Side-chain changes in a minibinder against a Rotaria kinesin light chain

The starting design is a 93-residue minibinder that lays three β-strands and several loops against a largely helical surface of kinesin light chain from Rotaria. Nothing here was measured, and all structures and effects on binding come from a model that predicts structure.

Target, possibly a single domain of the protein: MGEYSKALEYYEKDLDIMKKALPSTHPHLAMSYNNIGAVYNDMGEYSKALEYYEKDLDIMKEALPPAHPDLASSYSCIGKVHKNMGEYSKALPLLEKALSIRLKSLPSTHPHIKSVLNAIARVKEKF

Starting binder: MYVLVIKSFGRISTGIIRLDDEEKVKKVLEFAKKVVEKYRKKKKDLSFKELHEEVEKYLKKNGIKFEGPYASPKDEQPEPASLIEVEVYKVKQ

Co-folded model of the target and the binder:
Amino acid sequence: MGEYSKALEYYEKDLDIMKKALPSTHPHLAMSYNNIGAVYNDMGEYSKALEYYEKDLDIMKEALPPAHPDLASSYSCIGKVHKNMGEYSKALPLLEKALSIRLKSLPSTHPHIKSVLNAIARVKEKF
Amino acid sequence: MYVLVIKSFGRISTGIIRLDDEEKVKKVLEFAKKVVEKYRKKKKDLSFKELHEEVEKYLKKNGIKFEGPYASPKDEQPEPASLIEVEVYKVKQ
């Protein structure tokens, strides 16, 4: 628990600095939000994780084309949180969207493809 | 001051370079890119933590202060070096 507190403190300081260095629509600011969301997800704080991942996604949608790989990462993260919460009907379309985008730029053997495929399989088993 | 950014597939890790000398910061960026390229040529994976450690060693040798990042479990995960990118941004305030 102390390790997560230190990570949040550091990432929140980074976020403050990144907000001063970058426009509010810059994709790297969205990545800062994603990092914080990931810590909350690892802590099991899924509502907080979604809050930060949604800030991430809002920026990425505005800043990037629909098939951009960084946007796929945002969809995958949100889909996995919904999966962890047992919200499988919400998780599946997000995970499948992430897979579709990643397949356009990555080989099927890539770890990020395997990761999202595994998440999709787990969700489908619950239907 | 300047922010060093390491990224791969929507993940980001940052470090703060406390220096006003843009040419020295450019050299830090070039060094970081050379470390990544060394791993690319060897077809090796490289973690964000390992890259930050190499950059920190370079900065200490040259007397440049560097802050960050807290090492999360994700920063220790190796990534294919071909997917790692490094950038530097100036803090505009």

Binder residues Val3, Val5, Thr14 and Ile16 cover the target's Ile17 and Met18. Nearby, the binder's Lys7, Ile12 and Tyr89 gather around target His28, with Lys7 also forming a salt bridge to target Asp70. On the loops, binder Phe9 reaches the target's Pro69, Leu106 and His112, while binder Tyr70 lies along its Lys6, Ala7 and Tyr10. Each candidate carries binder mutations and is compared with the template, the best design up to that point.

The first candidate combines Gly10Gln and Ile12Gln and ranks far lower, with no reliable placement on the target. In the template, Gly10 makes a backbone hydrogen bond to target Asp70, and Ile12 rests against target His28 and Met31. Glutamine could crowd the loop at one position or weaken a nonpolar contact at the other.

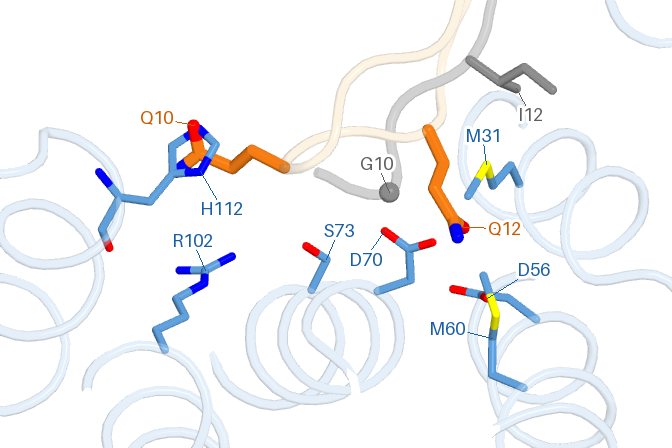
Gly10Gln and Ile12Gln laid onto the earlier pose near target Met31, Asp70 and Ser73, with old side chains in gray, new ones in orange and target residues in blue. Throughout, dashed lines are the polar contacts of just the one model drawn; the description keeps to bonds found in a majority of the models.

Ile12Leu is predicted to bind about as well as the template. Leucine, an isomer of isoleucine, keeps the contacts with target His28 and Met31 and the backbone hydrogen bond to target Asn35. The starting design remains the template.

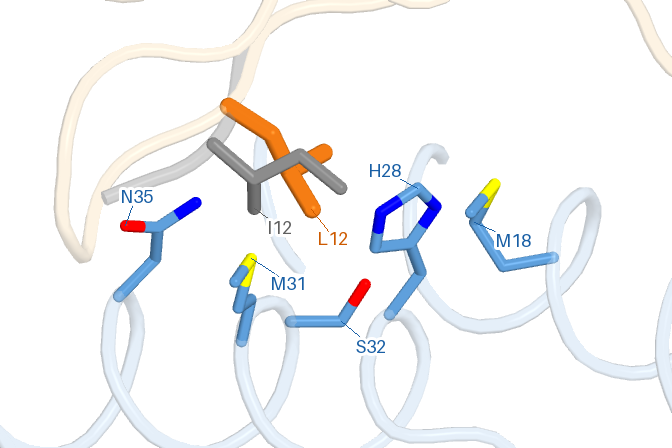
Ile12Leu with target His28, Met31 and Asn35.

Together, Tyr70Phe and Leu83Glu are predicted to boost binding. Without the hydroxyl, the ring at position 70 still meets target Tyr10, though no longer Lys6 or Ala7. Leu83 has no lasting target contact, whereas glutamate accepts a hydrogen bond from target His110. That bond is a plausible source of the gain, but neither mutation is tested alone. Both pass into the new template.

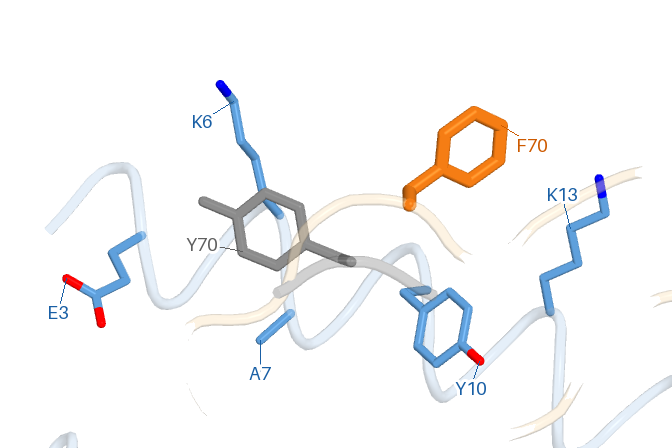
Tyr70Phe with target Lys6, Ala7 and Tyr10.

A candidate with Lys7Arg and Tyr89Trp ranks far lower, and the model cannot place it with confidence. Both original side chains touch target His28; Lys7 also pairs with target Asp70, and Tyr89 hydrogen bonds to the histidine. The replacements keep the charge and the aromatic character, so their greater bulk or altered hydrogen-bonding geometry may be at fault.

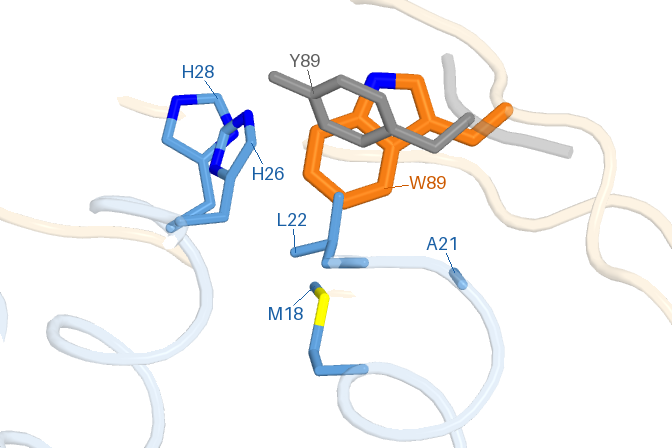
Tyr89Trp with target Leu22, His26 and His28.

With Pro69Thr and Tyr89Leu, the binder is predicted to bind more weakly. Threonine sits against target Tyr10, which the proline only grazes, but binder Phe70 loses that residue and binder Thr14 loses target Asp14. Leu89 contacts target Met18, Leu22 and His28, yet cannot supply the tyrosine's hydrogen bond. New contacts elsewhere apparently do not repay these losses.

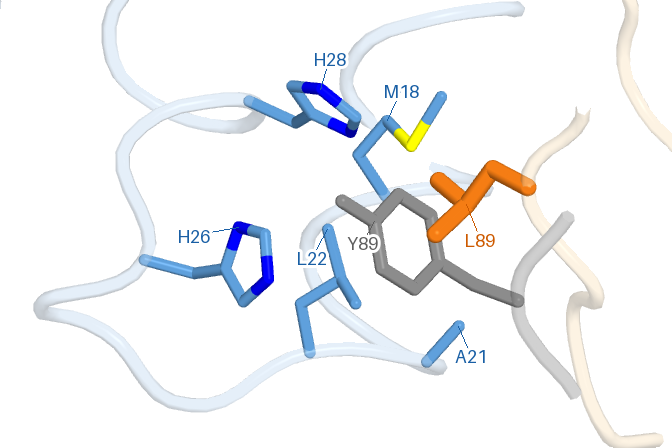
Tyr89Leu with target Met18, Leu22 and His28.

Val5His with Lys92His is predicted to diminish binding greatly. His5 keeps the valine's contact with target Met18 and adds a hydrogen bond to target His28. However, position 92 loses its main-chain hydrogen bond with target Lys20, and binder Val91 comes away from that lysine too. The cost may lie in this loosened end of the chain or in a polar ring beside the methionine.

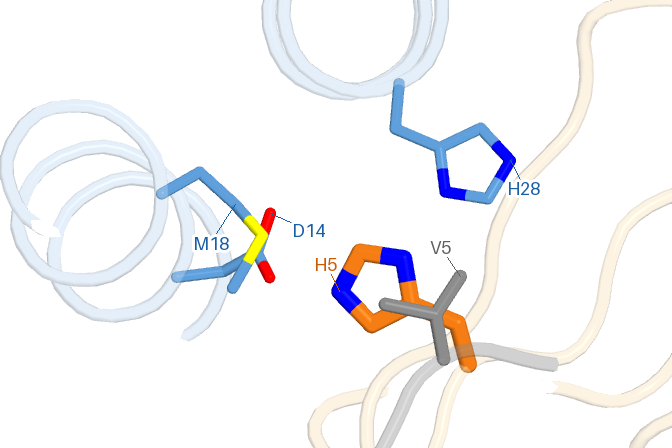
Val5His with target Asp14, Met18 and His28.

The pair Glu67Gln and Val91Asp ranks far lower and leaves the bound position uncertain. In the template, Glu67 forms a salt bridge with target Lys13, and Val91 lies against target Ile17 and Lys20. One mutation removes a paired charge and the other brings a charge to a largely nonpolar contact; either could be damaging.

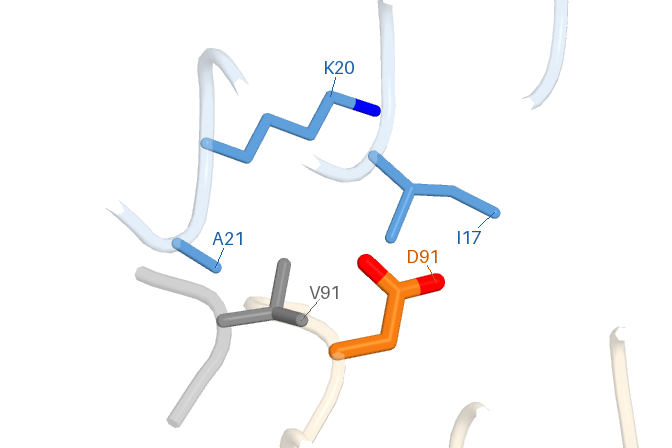
Val91Asp with target Ile17, Lys20 and Ala21.

Glu87Asp leaves predicted binding essentially unchanged. Both acids only brush target His28, so shortening the side chain probably sacrifices little. Binder Phe70 picks up a contact with target Lys13, but the template stays as it is.

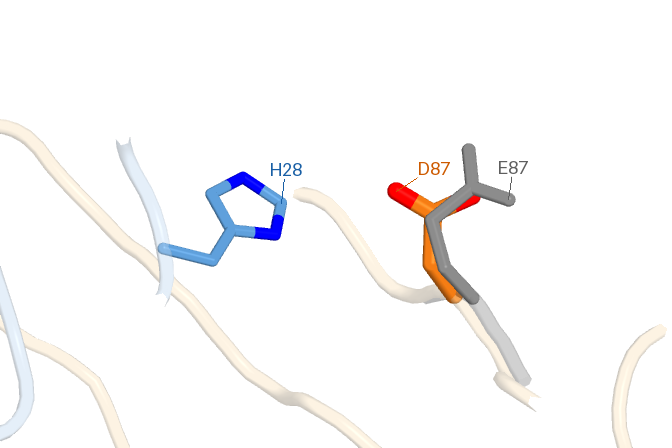
Glu87Asp with target His28.

When Glu87Lys is joined by Val91Thr, the candidate is predicted to bind worse. The binder shifts on the target, with position 87 still only marginally touching target His28. Threonine has valine's shape with a hydroxyl in place of a methyl group, and it trades firm contact with target Ile17 and Lys20 for a faint one with Ile17 and Ala21. This suggests a preference for a nonpolar residue, although the charge reversal may contribute.

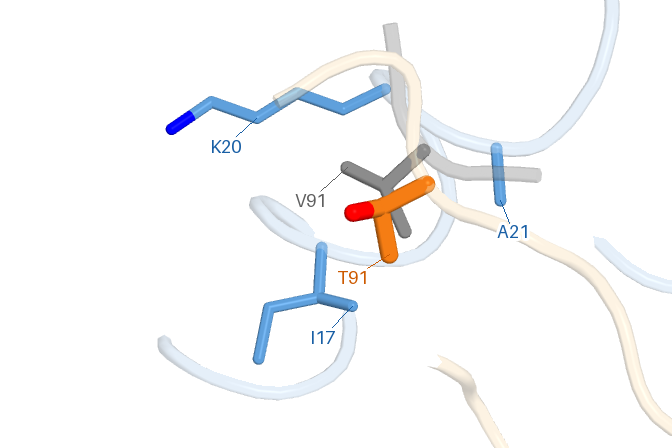
Val91Thr with target Ile17, Lys20 and Ala21.

Ser13Ala and Phe70Ile together rank lower. Position 13 has no persistent target contact as either residue, while Ile70 loses the phenylalanine's hold on target Tyr10. A shorter, branched side chain may be unable to reach that ring.

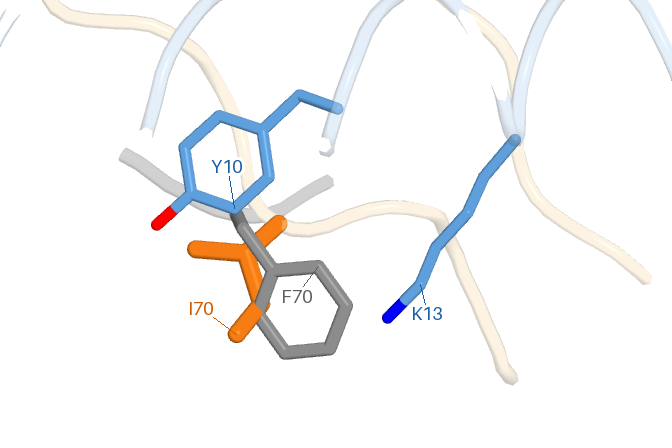
Phe70Ile with target Tyr10 and Lys13.

Ile12Leu, now made in the template containing Phe70 and Glu83, is predicted to bind much more weakly. The binder moves, and Leu12 meets target Met31 and Asp70, giving up His28 and the backbone bond to Asn35. Binder Lys7 loses its salt bridge, and binder Thr14 and Ile16 lose packing against target Asp14 and Ile17. The contacts do not reveal why the same mutation is neutral in the starting design, but tolerance in one background evidently need not carry over to another.

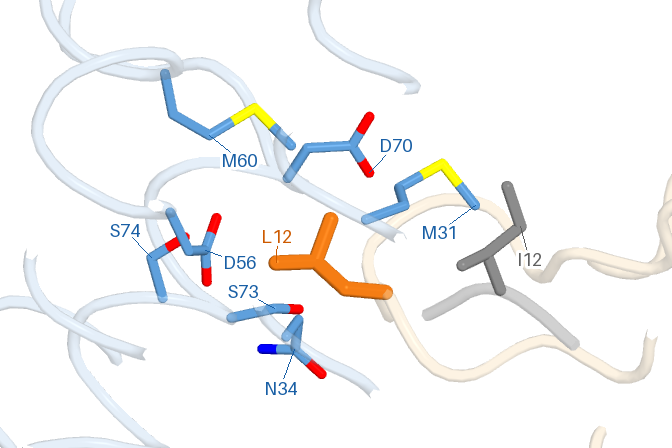
Ile12Leu, with the old binder laid onto the new pose, near target Met31, Asn34 and Asp70.

Combining Val3Leu with Lys74Leu gives a candidate that ranks far lower. Leu3 retains target Ile17 but not Met18. Lys74 forms a salt bridge with target Asp42 in the template, whereas Leu74 settles against target Tyr4, Ala7 and Val39. The binder is displaced, and its Glu67, Phe70 and Val91 lose contacts, so the new hydrophobic patch may come at the expense of the established fit.

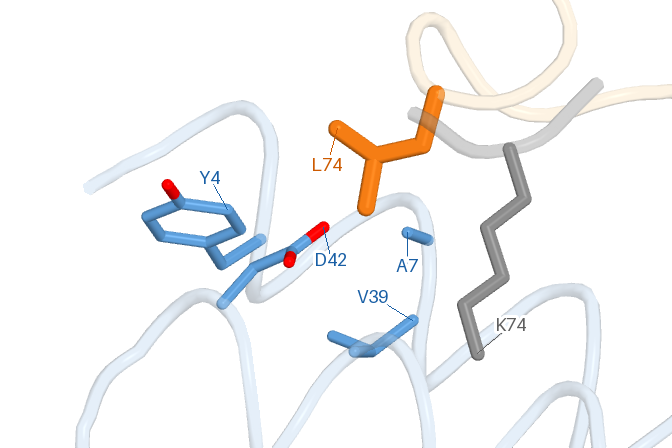
Lys74Leu, with the old binder laid onto the new pose, near target Tyr4, Ala7, Val39 and Asp42.

Arg11Leu and Phe70Met are predicted to diminish binding. Arg11 only skims target Met31, and leucine makes no lasting contact. The flexible Met70 keeps target Tyr10 and adds Lys6, but the binder loses both the Lys7 salt bridge and the Glu83 hydrogen bond. Those more distant losses may explain the result, and either mutation could cause them.

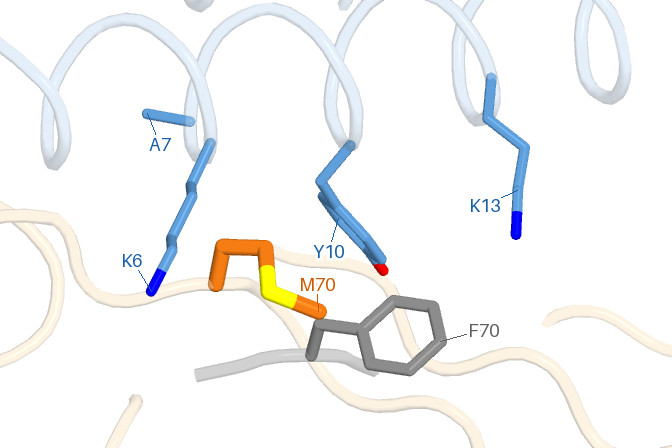
Phe70Met with target Lys6, Ala7 and Tyr10.

Pro73Asn ranks level with the template. The proline has no regular target contact, and asparagine just reaches target Glu3, so this position seems peripheral. Neighbouring binder residues Phe70 and Ser72 gain contacts without a predicted benefit, and the mutation is not kept.

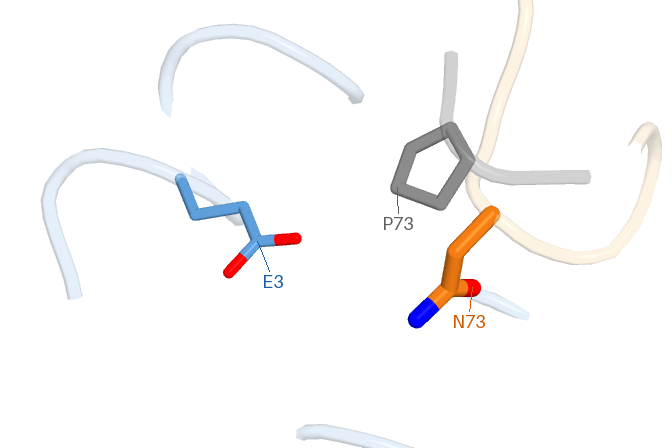
Pro73Asn with target Glu3.

Lys92Arg makes no appreciable difference to predicted binding. The hydrogen bond with target Lys20 runs between the two backbones and survives the exchange of one long, basic side chain for another. The template keeps its lysine.

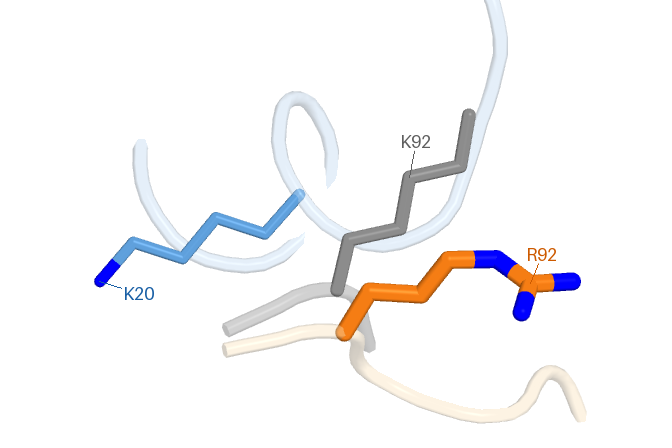
Lys92Arg with target Lys20.

With Phe9Ile, the binder is predicted to bind more tightly. Isoleucine keeps the contacts with target Pro69 and His112 and gives up target Leu106. A compact hydrophobic side chain may fit this loop better than a ring, although the contacts alone do not explain the gain. This candidate becomes the template.

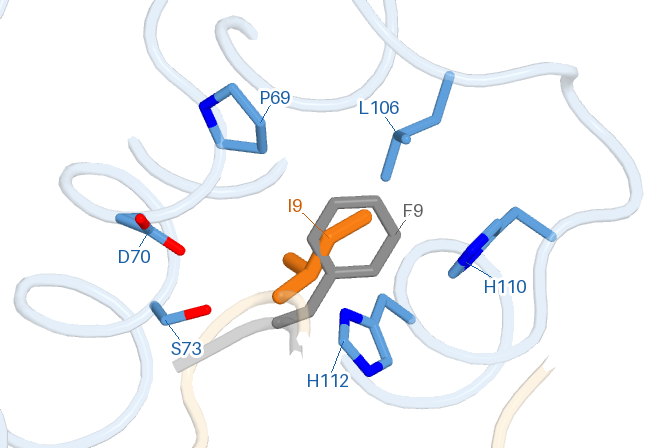
Phe9Ile with target Pro69, Leu106 and His112.

Tyr89Ala is predicted to bind far worse. Alanine loses the packing against target Leu22 and His28 along with the hydrogen bond to His28. Binder Val3 and Thr14 also part from target Met18, and binder Lys92 from target Lys20. This single mutation suggests that the tyrosine steadies the surrounding interface, in keeping with the lower ranks of the tryptophan and leucine candidates.

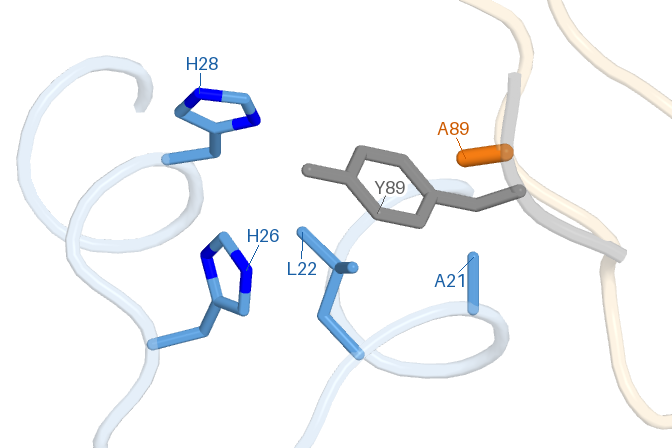
Tyr89Ala with target Ala21, Leu22 and His28.

A candidate carrying Leu4Phe and Leu19Glu ranks higher. Neither position has a sustained target contact before or after, so the interface offers no direct explanation. An effect on the binder's own fold or surface is possible. Both mutations are kept.

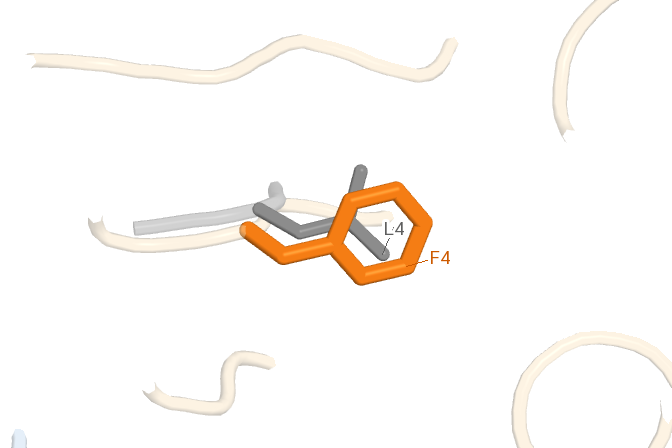
Leu4Phe, with no target residue close enough to be drawn.

This last candidate is the best overall. It carries Leu4Phe, Phe9Ile, Leu19Glu, Tyr70Phe and Leu83Glu, ranks far higher than the starting design, and has a confidently predicted interface.

Final binder: MYVFVIKSIGRISTGIIREDDEEKVKKVLEFAKKVVEKYRKKKKDLSFKELHEEVEKYLKKNGIKFEGPFASPKDEQPEPASEIEVEVYKVKQ

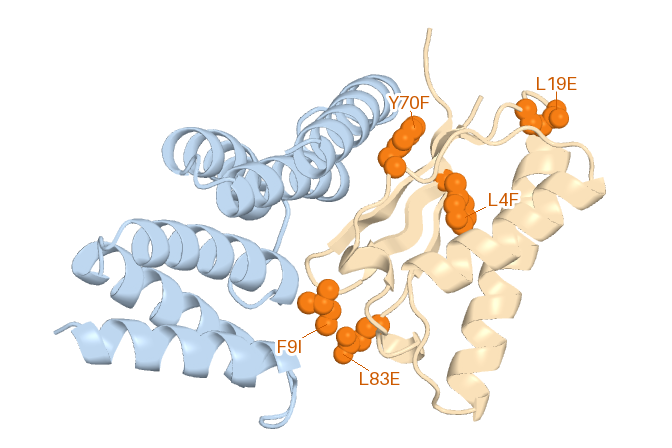
The whole final complex, with the target in pale blue, the binder in pale orange and the side chains that differ from the start as orange spheres.

The predictions favor a binder that covers the target's Ile17, Met18 and Lys20 with modest nonpolar side chains, here Val3, Val5, Ile16 and Val91. Around target His28 and Met31, they favor isoleucine at binder position 12 and a tyrosine at 89 that both packs and hydrogen bonds. Target Pro69 and His112 are better served by isoleucine than by phenylalanine at binder position 9. Phenylalanine at binder position 70 suits target Tyr10, though its alternatives are tested only alongside other mutations.

The favored designs also keep their polar pairings: binder Lys7 and the Gly10 backbone with target Asp70, binder Thr14 with target Asp14, binder Glu67 with target Lys13, and binder Glu83 with target His110. Binder positions 73, 87 and 92 tolerate asparagine, aspartate and arginine, respectively. The predictions argue most directly against alanine at 89 and, in the improved background, leucine at 12. With less certainty, because the mutations come in pairs, they discourage polar residues at the nonpolar contacts, extra bulk around target His28, and the removal of charges that form salt bridges.